Scientist: What surface does this nanobody cover on its target, a bacterial oxidoreductase?

The target sequence is: MAPAAVRRRLTWQRAEVVQVARESARASRLTLAPPDWPGHVPGQHLDVRLTAEDGYAAQRSYSIASPPRPGHVELVVERLPDGEVSPYLTEVLVPGDLLELRGPIGGYFVQPDGGAPVQLIAGGSGVVPFLSMLGHHRAGDGDVRLLYSARTDVDLIGRAELARADGAVHVTLTRGAPAGWSGLTGRVDTAMLAAVTVPPARDPRVLVCGPTGFVEAVARELVTLGHPPGQIRTERFGATGGQ

The starting nanobody is: QVQLVESGGGLVQAGGSLRLSCAASGRTADILVMGWYRQAPGKQRELVAAIVFFGKPDYGDFVKGRFTISRGNAKNTVYLQMNSLSVEDTAVYYCAAGNKYGKAKRRFFEEDVDYWGQGTQVTVSS

Structure prediction before any mutation:
């Protein structure tokens, strides 16, 4: 008989907003201090709930950007057109406010134990869970590499984390690059994956996160390159996937 | 662009009530805050009320609990219920909307207004 899985009960708690900072042209970084935070594993997410004066409530899931550490969690929230939750989080929320959240959530989309290589592939704000993984990565752990697709350089999230990961990160811009750009340009395609990602022969765990269309296209191309489907894990922003 | 259309203004006796409404149309996806400003003859335009979805309403100091701003389920409509009106409330009332909100002061500042309505006259007789 396998031991019973211990699953922490998800309850809403009110976290203090410690800091709200501009992260990119359309995203803010939130530093939150939940009073009863049990800790998280890189790749996990949490739910945020907003409640209006008339009782209407909306909630959204956000990947945790910070590596595991006591007392604080960070989110990176991109403001979405026609969004309900994201405009409030990026444009209205201030330090000292209370924000309802619950988590951590997720166990599927996590870095594997051991020294096997890990290939991370992100579209847009899909990079956020990978910031947690990069920040947690230690010398002596297995190889972790990131391919990050963004529209333009002003849309980049996690510049500090990406810089510290030195040599493990490739960035591609799909909607133009500034003068002097030395990274990649264009959409993630089979040729780019073959050139800059861990090859299938090394049997990496591959984690893909981003809009639905990005995730589905990248997953198909990874299989075409020879990655077993069982080694590819995907997570998407949500059903709208609107691009 | 965004168009704001006010309605509900008019003549009312002191102590009476009026309900103003403002409907936004056009490219409304970027509207974060809606509210009302007013301007009496010879006076500066002043904030009456503003509301951000999921935020608490913001009121000008002179309101003193007499007015209530609310947002309709259509998301592009705001209402201003004005009770206990006095002659000092006589003004042109303008609907205002914007994409910015003064986070540090939690206020919809006039410099952050992107769109104005044409205004509706409220006249309070003694």
């Amino acid at each position: 008989m396998a031991p019973a899985a211990v699953r922490r009960r998800l309850t809403w708690q009110r976290a203090e907003v410690v800091q709200v900072a501009r992260e990119s042209a359309r995203a803010s970084r939130l530093t939150l201090a939940p009073p009863d935070w049990p800790g998280h594993v890189p790749g996990q997410h949490l739910d945020v709930r907003l409640t209006a004066e008339d009782g209407y409530a909306a909630q959204r899931s956000y990947s945790i950007a910070s590596p595991p550490r006591p007392g604080h969690v960070e989110l990176v929230v991109e403001r979405l057109p026609d969004g309900e939750v994201s405009p409030y989080l990026t444009e209205v929320l201030v330090p000292g406010d209370l924000l309802e959240l619950r988590g951590p959530i997720g166990g599927y989309f996590v870095q594997p134990d051991g020294g096997a290589p890990v290939q991370l592939i992100a579209g847009g704000s899909g990079v956020v869970p990978f910031l947690s993984m990069l920040g947690h990565h230690r010398a002596g752990d297995g190889d972790v590499r990131l391919l990050y697709s963004a529209r333009t350089d002003v849309d980049l999230i996690g510049r500090a984390e990406l810089a510290r990961a030195d040599g493990a990160v490739h960035v591609t811009l799909t909607r133009g690059a500034p003068a002097g750009w030395s990274g990649l340009t264009g959409r993630v395609d089979t040729a780019m994956l073959a050139a800059v990602t861990v090859p299938p022969a090394r049997d990496p765990r591959v984690l893909v996160c981003g809009p639905t269309g990005f995730v589905e296209a990248v997953a198909r191309e990874l299989v075409t390159l020879g990655h077993p489907p069982g080694q590819i894990r995907t997570e998407r922003f949500g059903a709208t996937g609107g691009q | 662009q965004v168009q704001l259309v006010e309605s509900g203004g008019g003549l009312v006796q002191a102590g009476g009530s009026l309900r103003l409404s403002c409907a936004a149309s056009g490219r409304t996806a970027d509207i974060l805050v809606m509210g009302w400003y007013r301007q009496a003859p010879g006076k500066q335009r002043e904030l009456v009320a503003a509301i951000v979805f999921f935020g608490k309403p913001d009121y000008g100091d002179f309101v003193k609990g007499r007015f209530t701003i609310s947002r309709g389920n259509a998301k592009n409509t705001v209402y201003l219920q004005m009770n206990s009106l006095s002659v000092e409330d006589t003004a042109v009332y303008y609907c205002a909307a914007g994409n910015k909100y003064g986070k540090a002061k939690r206020r919809f500042f006039e410099e952050d207004v992107d769109y104005w309505g044409q205004g509706t006259q409220v006249t309070v007789s003694s």

Colleague: It covers a helix bearing the target's Tyr88, Glu91 and Val92, strand residues including Leu50, Tyr56 and Asp97, and loop residues such as Arg79, Glu84 and Val94. The structures and binding effects are all computed, so experiments might show something different.

Scientist: Call the best design so far the template. The binder's Ala29, in CDR1, grazes the target's Asp82. Is binding preserved in the A29S mutant?

Colleague: Yes, it's predicted to be essentially preserved. Serine brushes the target's Pro81 and Asp82, apparently finding no useful partner for its hydroxyl. The template stays.

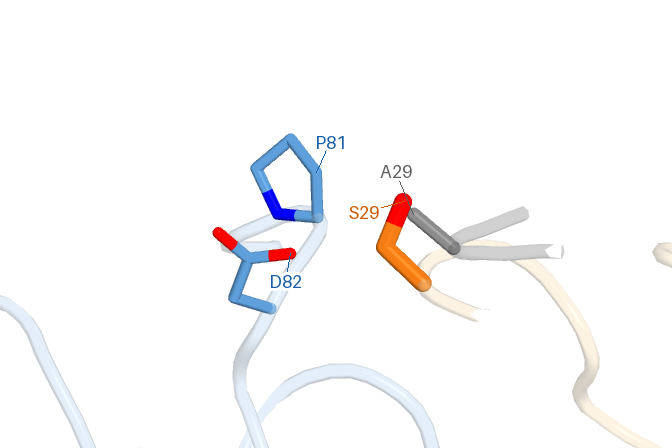
A29S beside the target's Pro81 and Asp82, with the old side chain gray, the new one orange and target residues blue. Each close-up shows one of several predicted models, with close polar atoms joined by dashes; the discussion ignores those that don't recur across predictions.

Scientist: The binder's Gly55, in CDR2, lightly contacts the target's Tyr88. Is G55R an improvement over the template?

Colleague: No, it's predicted to be on par, so it isn't kept. Arginine hydrogen-bonds to the target's Tyr88, lies against that ring and Val92, and forms a salt bridge with Asp97. The cost of immobilizing and desolvating a long, charged side chain may cancel those gains.

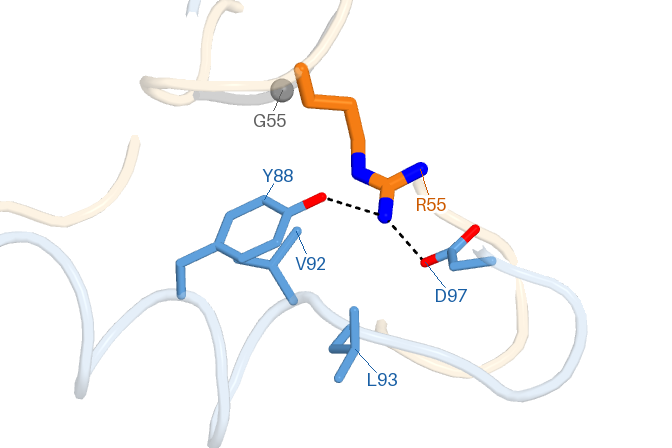
G55R with the target's Tyr88, Val92, Leu93 and Asp97.

Scientist: The binder's Phe53, in CDR2, rests on the target's Tyr56, and its Asn99, in CDR3, hydrogen-bonds to the target's Arg79. Would it be true to say F53I+N99Y binds more poorly?

Colleague: No, computed binding is comparable, and the template stands. Isoleucine only skims the target's Ala52, and tyrosine only skims Arg79. That suggests neither original contact is essential, though the changes could mask each other.

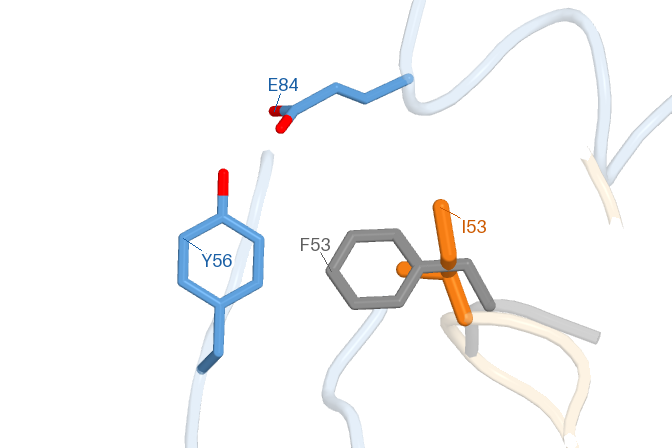
F53I with the target's Tyr56 and Glu84.

Scientist: The binder's Lys103, in CDR3, hydrogen-bonds to the target's backbone at Thr90 and Leu93 and lies along Glu91, Val92 and Val94. Assume K103I is introduced. Is binding predicted to drop?

Colleague: Yes, it's predicted to drop sharply, so lysine stays. The mutant can't be placed reliably on the target, leaving no new contacts to describe. Lysine's amine probably satisfies exposed carbonyls at the helix end while its carbon chain covers the valines. Isoleucine is shorter and has no side-chain donor.

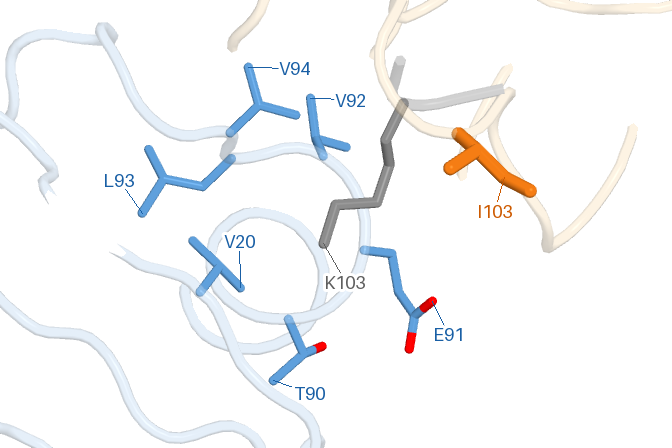
K103I with the target's Val20 and the stretch from Thr90 to Val94.

Scientist: Back to the binder's Gly55 and its faint contact with the target's Tyr88. Frankly, is G55A bad news for binding?

Colleague: No, good news: predicted binding rises, and this mutant becomes the template. Alanine just reaches the target's Tyr88 and Val92. Elsewhere, the binder's Ala29 gains a backbone-to-backbone hydrogen bond with the target's Asp82. The backbones of the binder's Asp30 and Asn99 now bond to the target's Arg79, replacing Asn99's earlier bond. Alanine is less flexible than glycine, so it may steady the loop and help seat the binder, without arginine's costs.

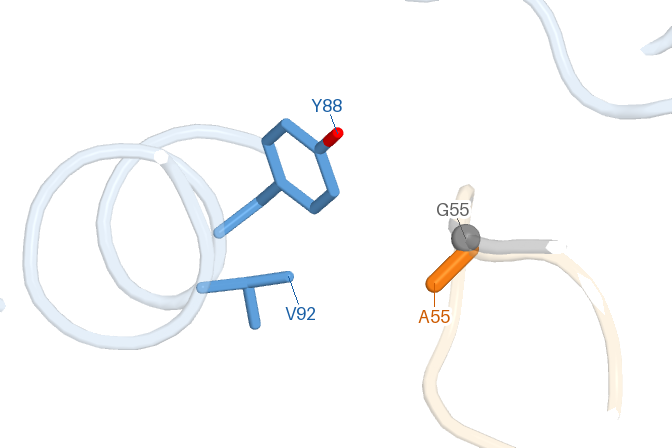
G55A with the target's Tyr88 and Val92.

Scientist: The binder's Gly102, in CDR3, has no lasting contact with the target. Is binding preserved with G102N?

Colleague: Preserved and improved, by prediction, so G102N joins G55A in the template. Asparagine makes no lasting contact either, so contacts don't explain the gain. An effect on the loop's shape is possible.

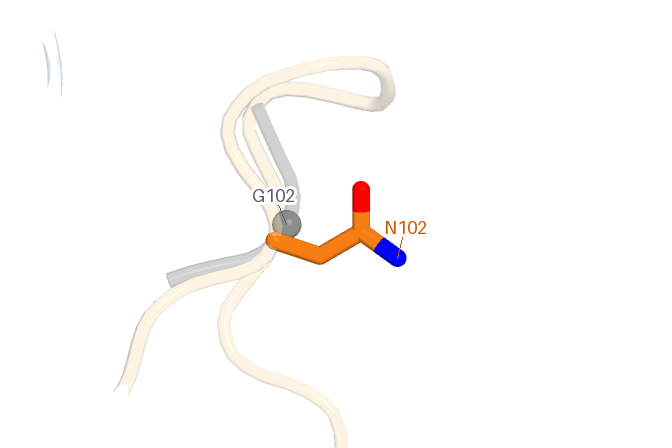
G102N, with no target residue near enough to draw.

Scientist: The binder's Lys56, in CDR2, just reaches the target's Glu53. Does K56F improve on the template?

Colleague: No, it's a predicted step backward and isn't kept. The ring presses against Glu53, where it probably shields a carboxylate from water while removing a favorable positive charge.

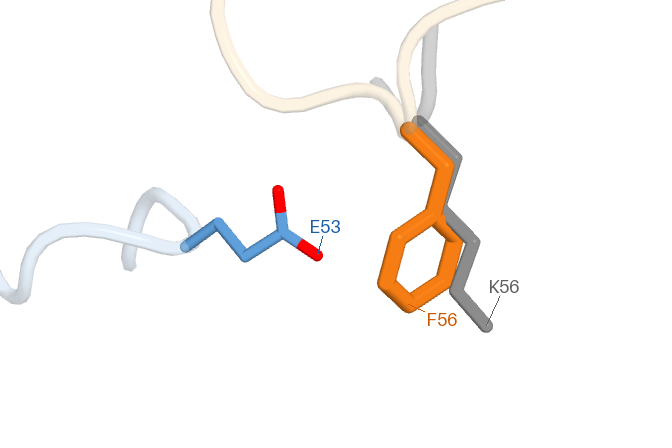
K56F with the target's Glu53.

Scientist: Take the same Lys56, with its slight contact to the target's Glu53. If someone says K56R binds more poorly than the template, do you agree?

Colleague: No, modelled binding is comparable, and lysine remains. Arginine forms a salt bridge with Glu53, but exposed ion pairs often add little. Retaining the positive charge may matter more here than making close contact.

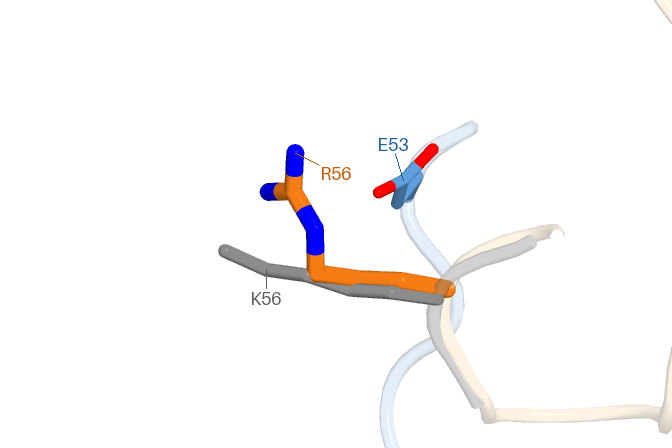
K56R with the target's Glu53.

Scientist: The binder's Arg106, in CDR3, forms a salt bridge with the target's Asp97. Suppose R106K goes in. Is binding expected to fall?

Colleague: No, it's expected to stay level, leaving the template unchanged. Lysine makes the same bridge, so either positive side chain seems to serve.

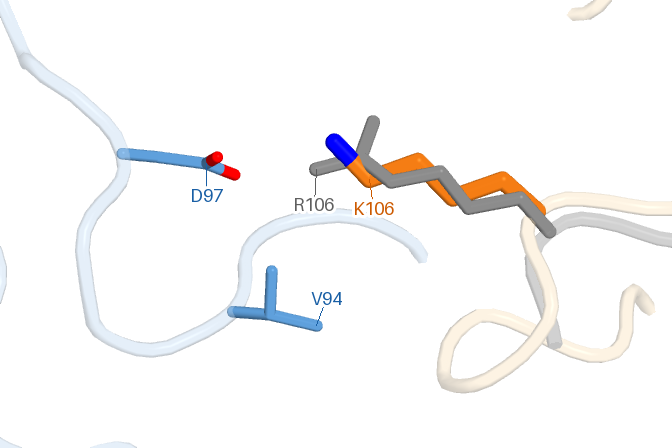
R106K with the target's Val94 and Asp97.

Scientist: In the template, the binder's Phe53 sits against the target's Tyr56 and Glu84, while its Ala104, in CDR3, has no stable contact. Plainly, is F53H+A104Y bad news?

Colleague: No, computed binding rises, and both changes enter the template. Histidine keeps the contact with the target's Tyr56, and tyrosine settles against Val94. Covering that hydrophobic side chain is a plausible benefit, but the changes arrive together, so neither can take the credit alone.

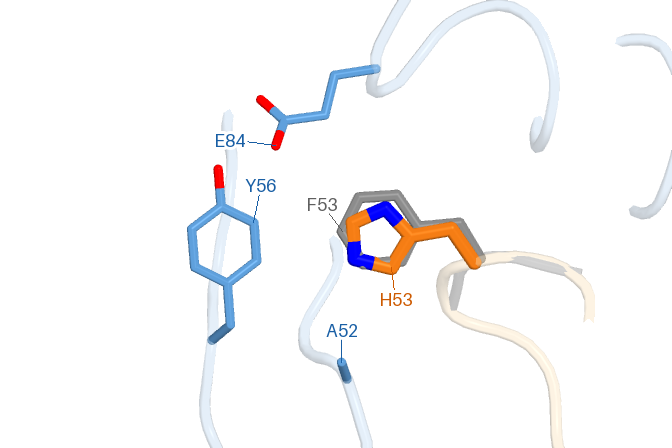
F53H with the target's Ala52, Tyr56 and Glu84.

Scientist: The binder's Ile31, in CDR1, brushes the target's Arg79. Its Phe54, in CDR2, nestles among the target's Leu50, Thr51, Ala52, Tyr56, Glu84 and Tyr88. Is binding preserved in I31D+F54I?

Colleague: No, predicted binding is greatly reduced, and the template stays. No dependable bound arrangement emerges. Isoleucine probably can't fill the space the flat ring occupies, although putting a charge at position 31 could also contribute.

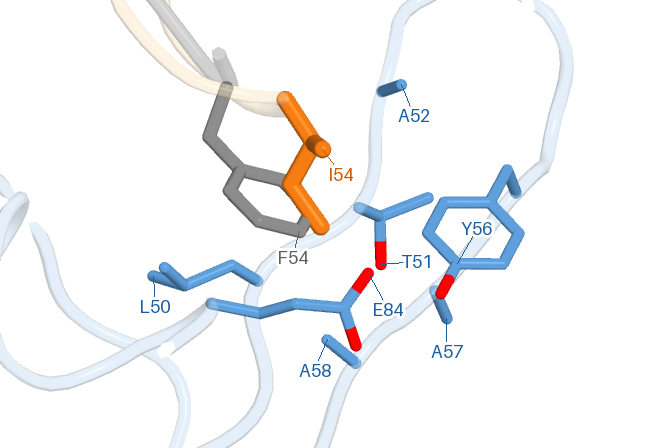
F54I with target residues including Leu50, Thr51, Ala52, Tyr56 and Glu84.

Scientist: The binder's Asp30, in CDR1, hydrogen-bonds through its backbone to the target's Arg79. Is D30E an improvement?

Colleague: No, it's modelled as on par and isn't carried forward. Glutamate keeps that bond, as seems reasonable for a main-chain contact. The binder's Asn99 also picks up a hydrogen bond to Arg79, with no evident benefit.

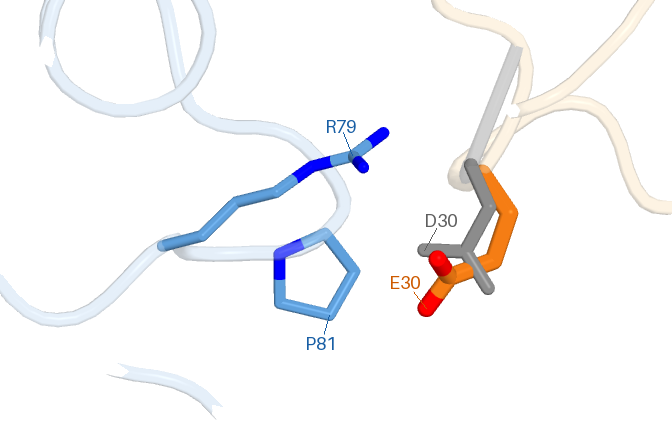
D30E with the target's Arg79 and Pro81.

Scientist: The binder's Pro57, in CDR2, grazes the target's Glu53, and its Tyr104 leans on the target's Val94. In your opinion, does P57H+Y104I bind more poorly than the template?

Colleague: Yes, it's predicted to bind far more poorly, so neither change is kept. Histidine still only grazes Glu53, and isoleucine has no consistent target contact. The binder's Ala29 and Asp30 lose their backbone bonds to the target's Asp82 and Arg79. Contacts gained by the binder's Leu32, Asn99 and Lys103, with the target's Val92, Arg79 and Thr90 respectively, don't compensate. The cause could be losing proline's rigidity, uncovering Val94, or both.

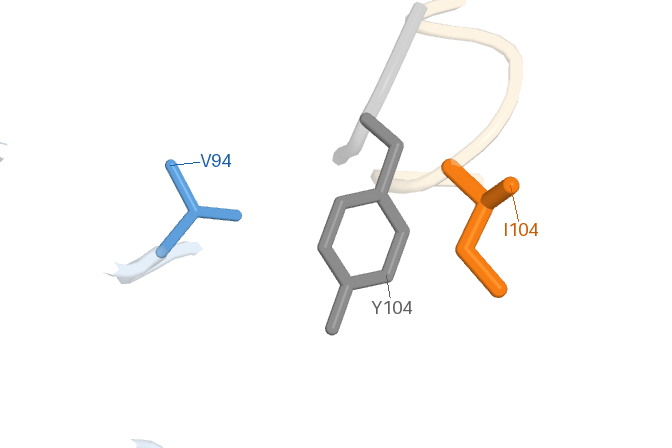
Y104I with the target's Val94.

Scientist: The binder's Phe54 occupies the pocket around the target's Leu50, Tyr56 and Tyr88, and its Tyr104 covers the target's Val94. Assuming F54W+Y104N, is binding predicted to drop?

Colleague: Yes, the predicted drop is large, and the template stands. Tryptophan keeps the pocket contacts, extends to the target's Ala57 and Ala58, and hydrogen-bonds to Glu84's backbone, while asparagine hardly reaches Val94. The binder's Asn99 gains a bond to the target's Arg79, but its Ala29 loses the bond to Asp82 and its His53 comes off Tyr56. The bigger ring may shift the binder, or the small, polar asparagine may cover Val94 poorly. This pair can't separate the two.

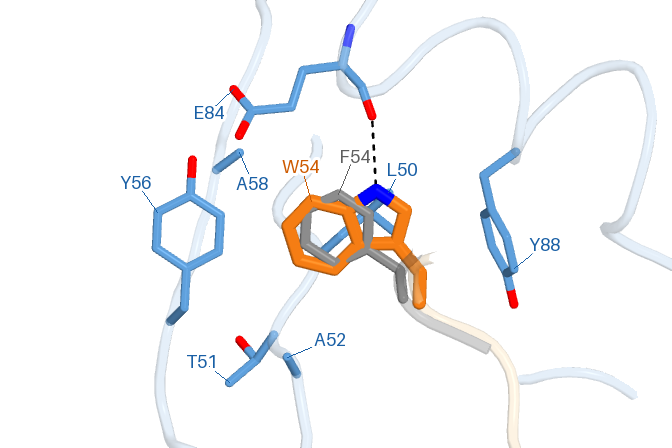
F54W with target residues including Leu50, Tyr56, Ala58, Glu84 and Tyr88.

Scientist: Which design ranks highest overall?

Colleague: G55A+G102N+F53H+A104Y, which is predicted to bind far better than the start and has a confidently modelled interface.

Its sequence is: QVQLVESGGGLVQAGGSLRLSCAASGRTADILVMGWYRQAPGKQRELVAAIVHFAKPDYGDFVKGRFTISRGNAKNTVYLQMNSLSVEDTAVYYCAAGNKYNKYKRRFFEEDVDYWGQGTQVTVSS

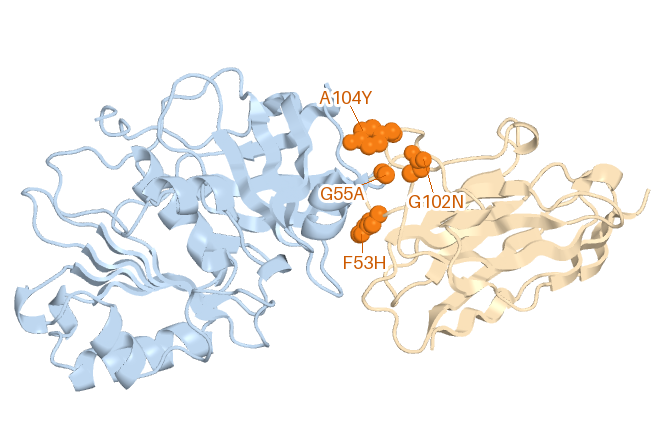
The whole final complex, with the target pale blue, the binder pale orange and side chains that differ from the start as orange spheres.

Scientist: So what does this target want from a binder?

Colleague: The predictions favor two apparent anchors. One is the binder's Phe54, in the pocket lined by the target's Leu50, Tyr56 and Tyr88, though its replacements come only in pairs. The other is the binder's Lys103, reaching the backbone at the end of the target's helix.

Around them, the favored binder has a small alanine at 55, asparagine at 102, and His53 together with Tyr104, whose rings meet the target's Tyr56 and Val94. Either lysine or arginine suits binder positions 56 and 106, facing the target's Glu53 and Asp97. The binder's hydrophobic Leu32 and Val52 lie on the helix, while its positions 29 and 30 bond through the backbone and tolerate the conservative changes seen here.

The predictions argue against isoleucine at binder position 103, phenylalanine at 56, and the paired changes that replace Phe54 or Tyr104. Extra contacts alone are a poor guide, since a mutant can add a salt bridge or hydrogen bond with no gain in predicted binding.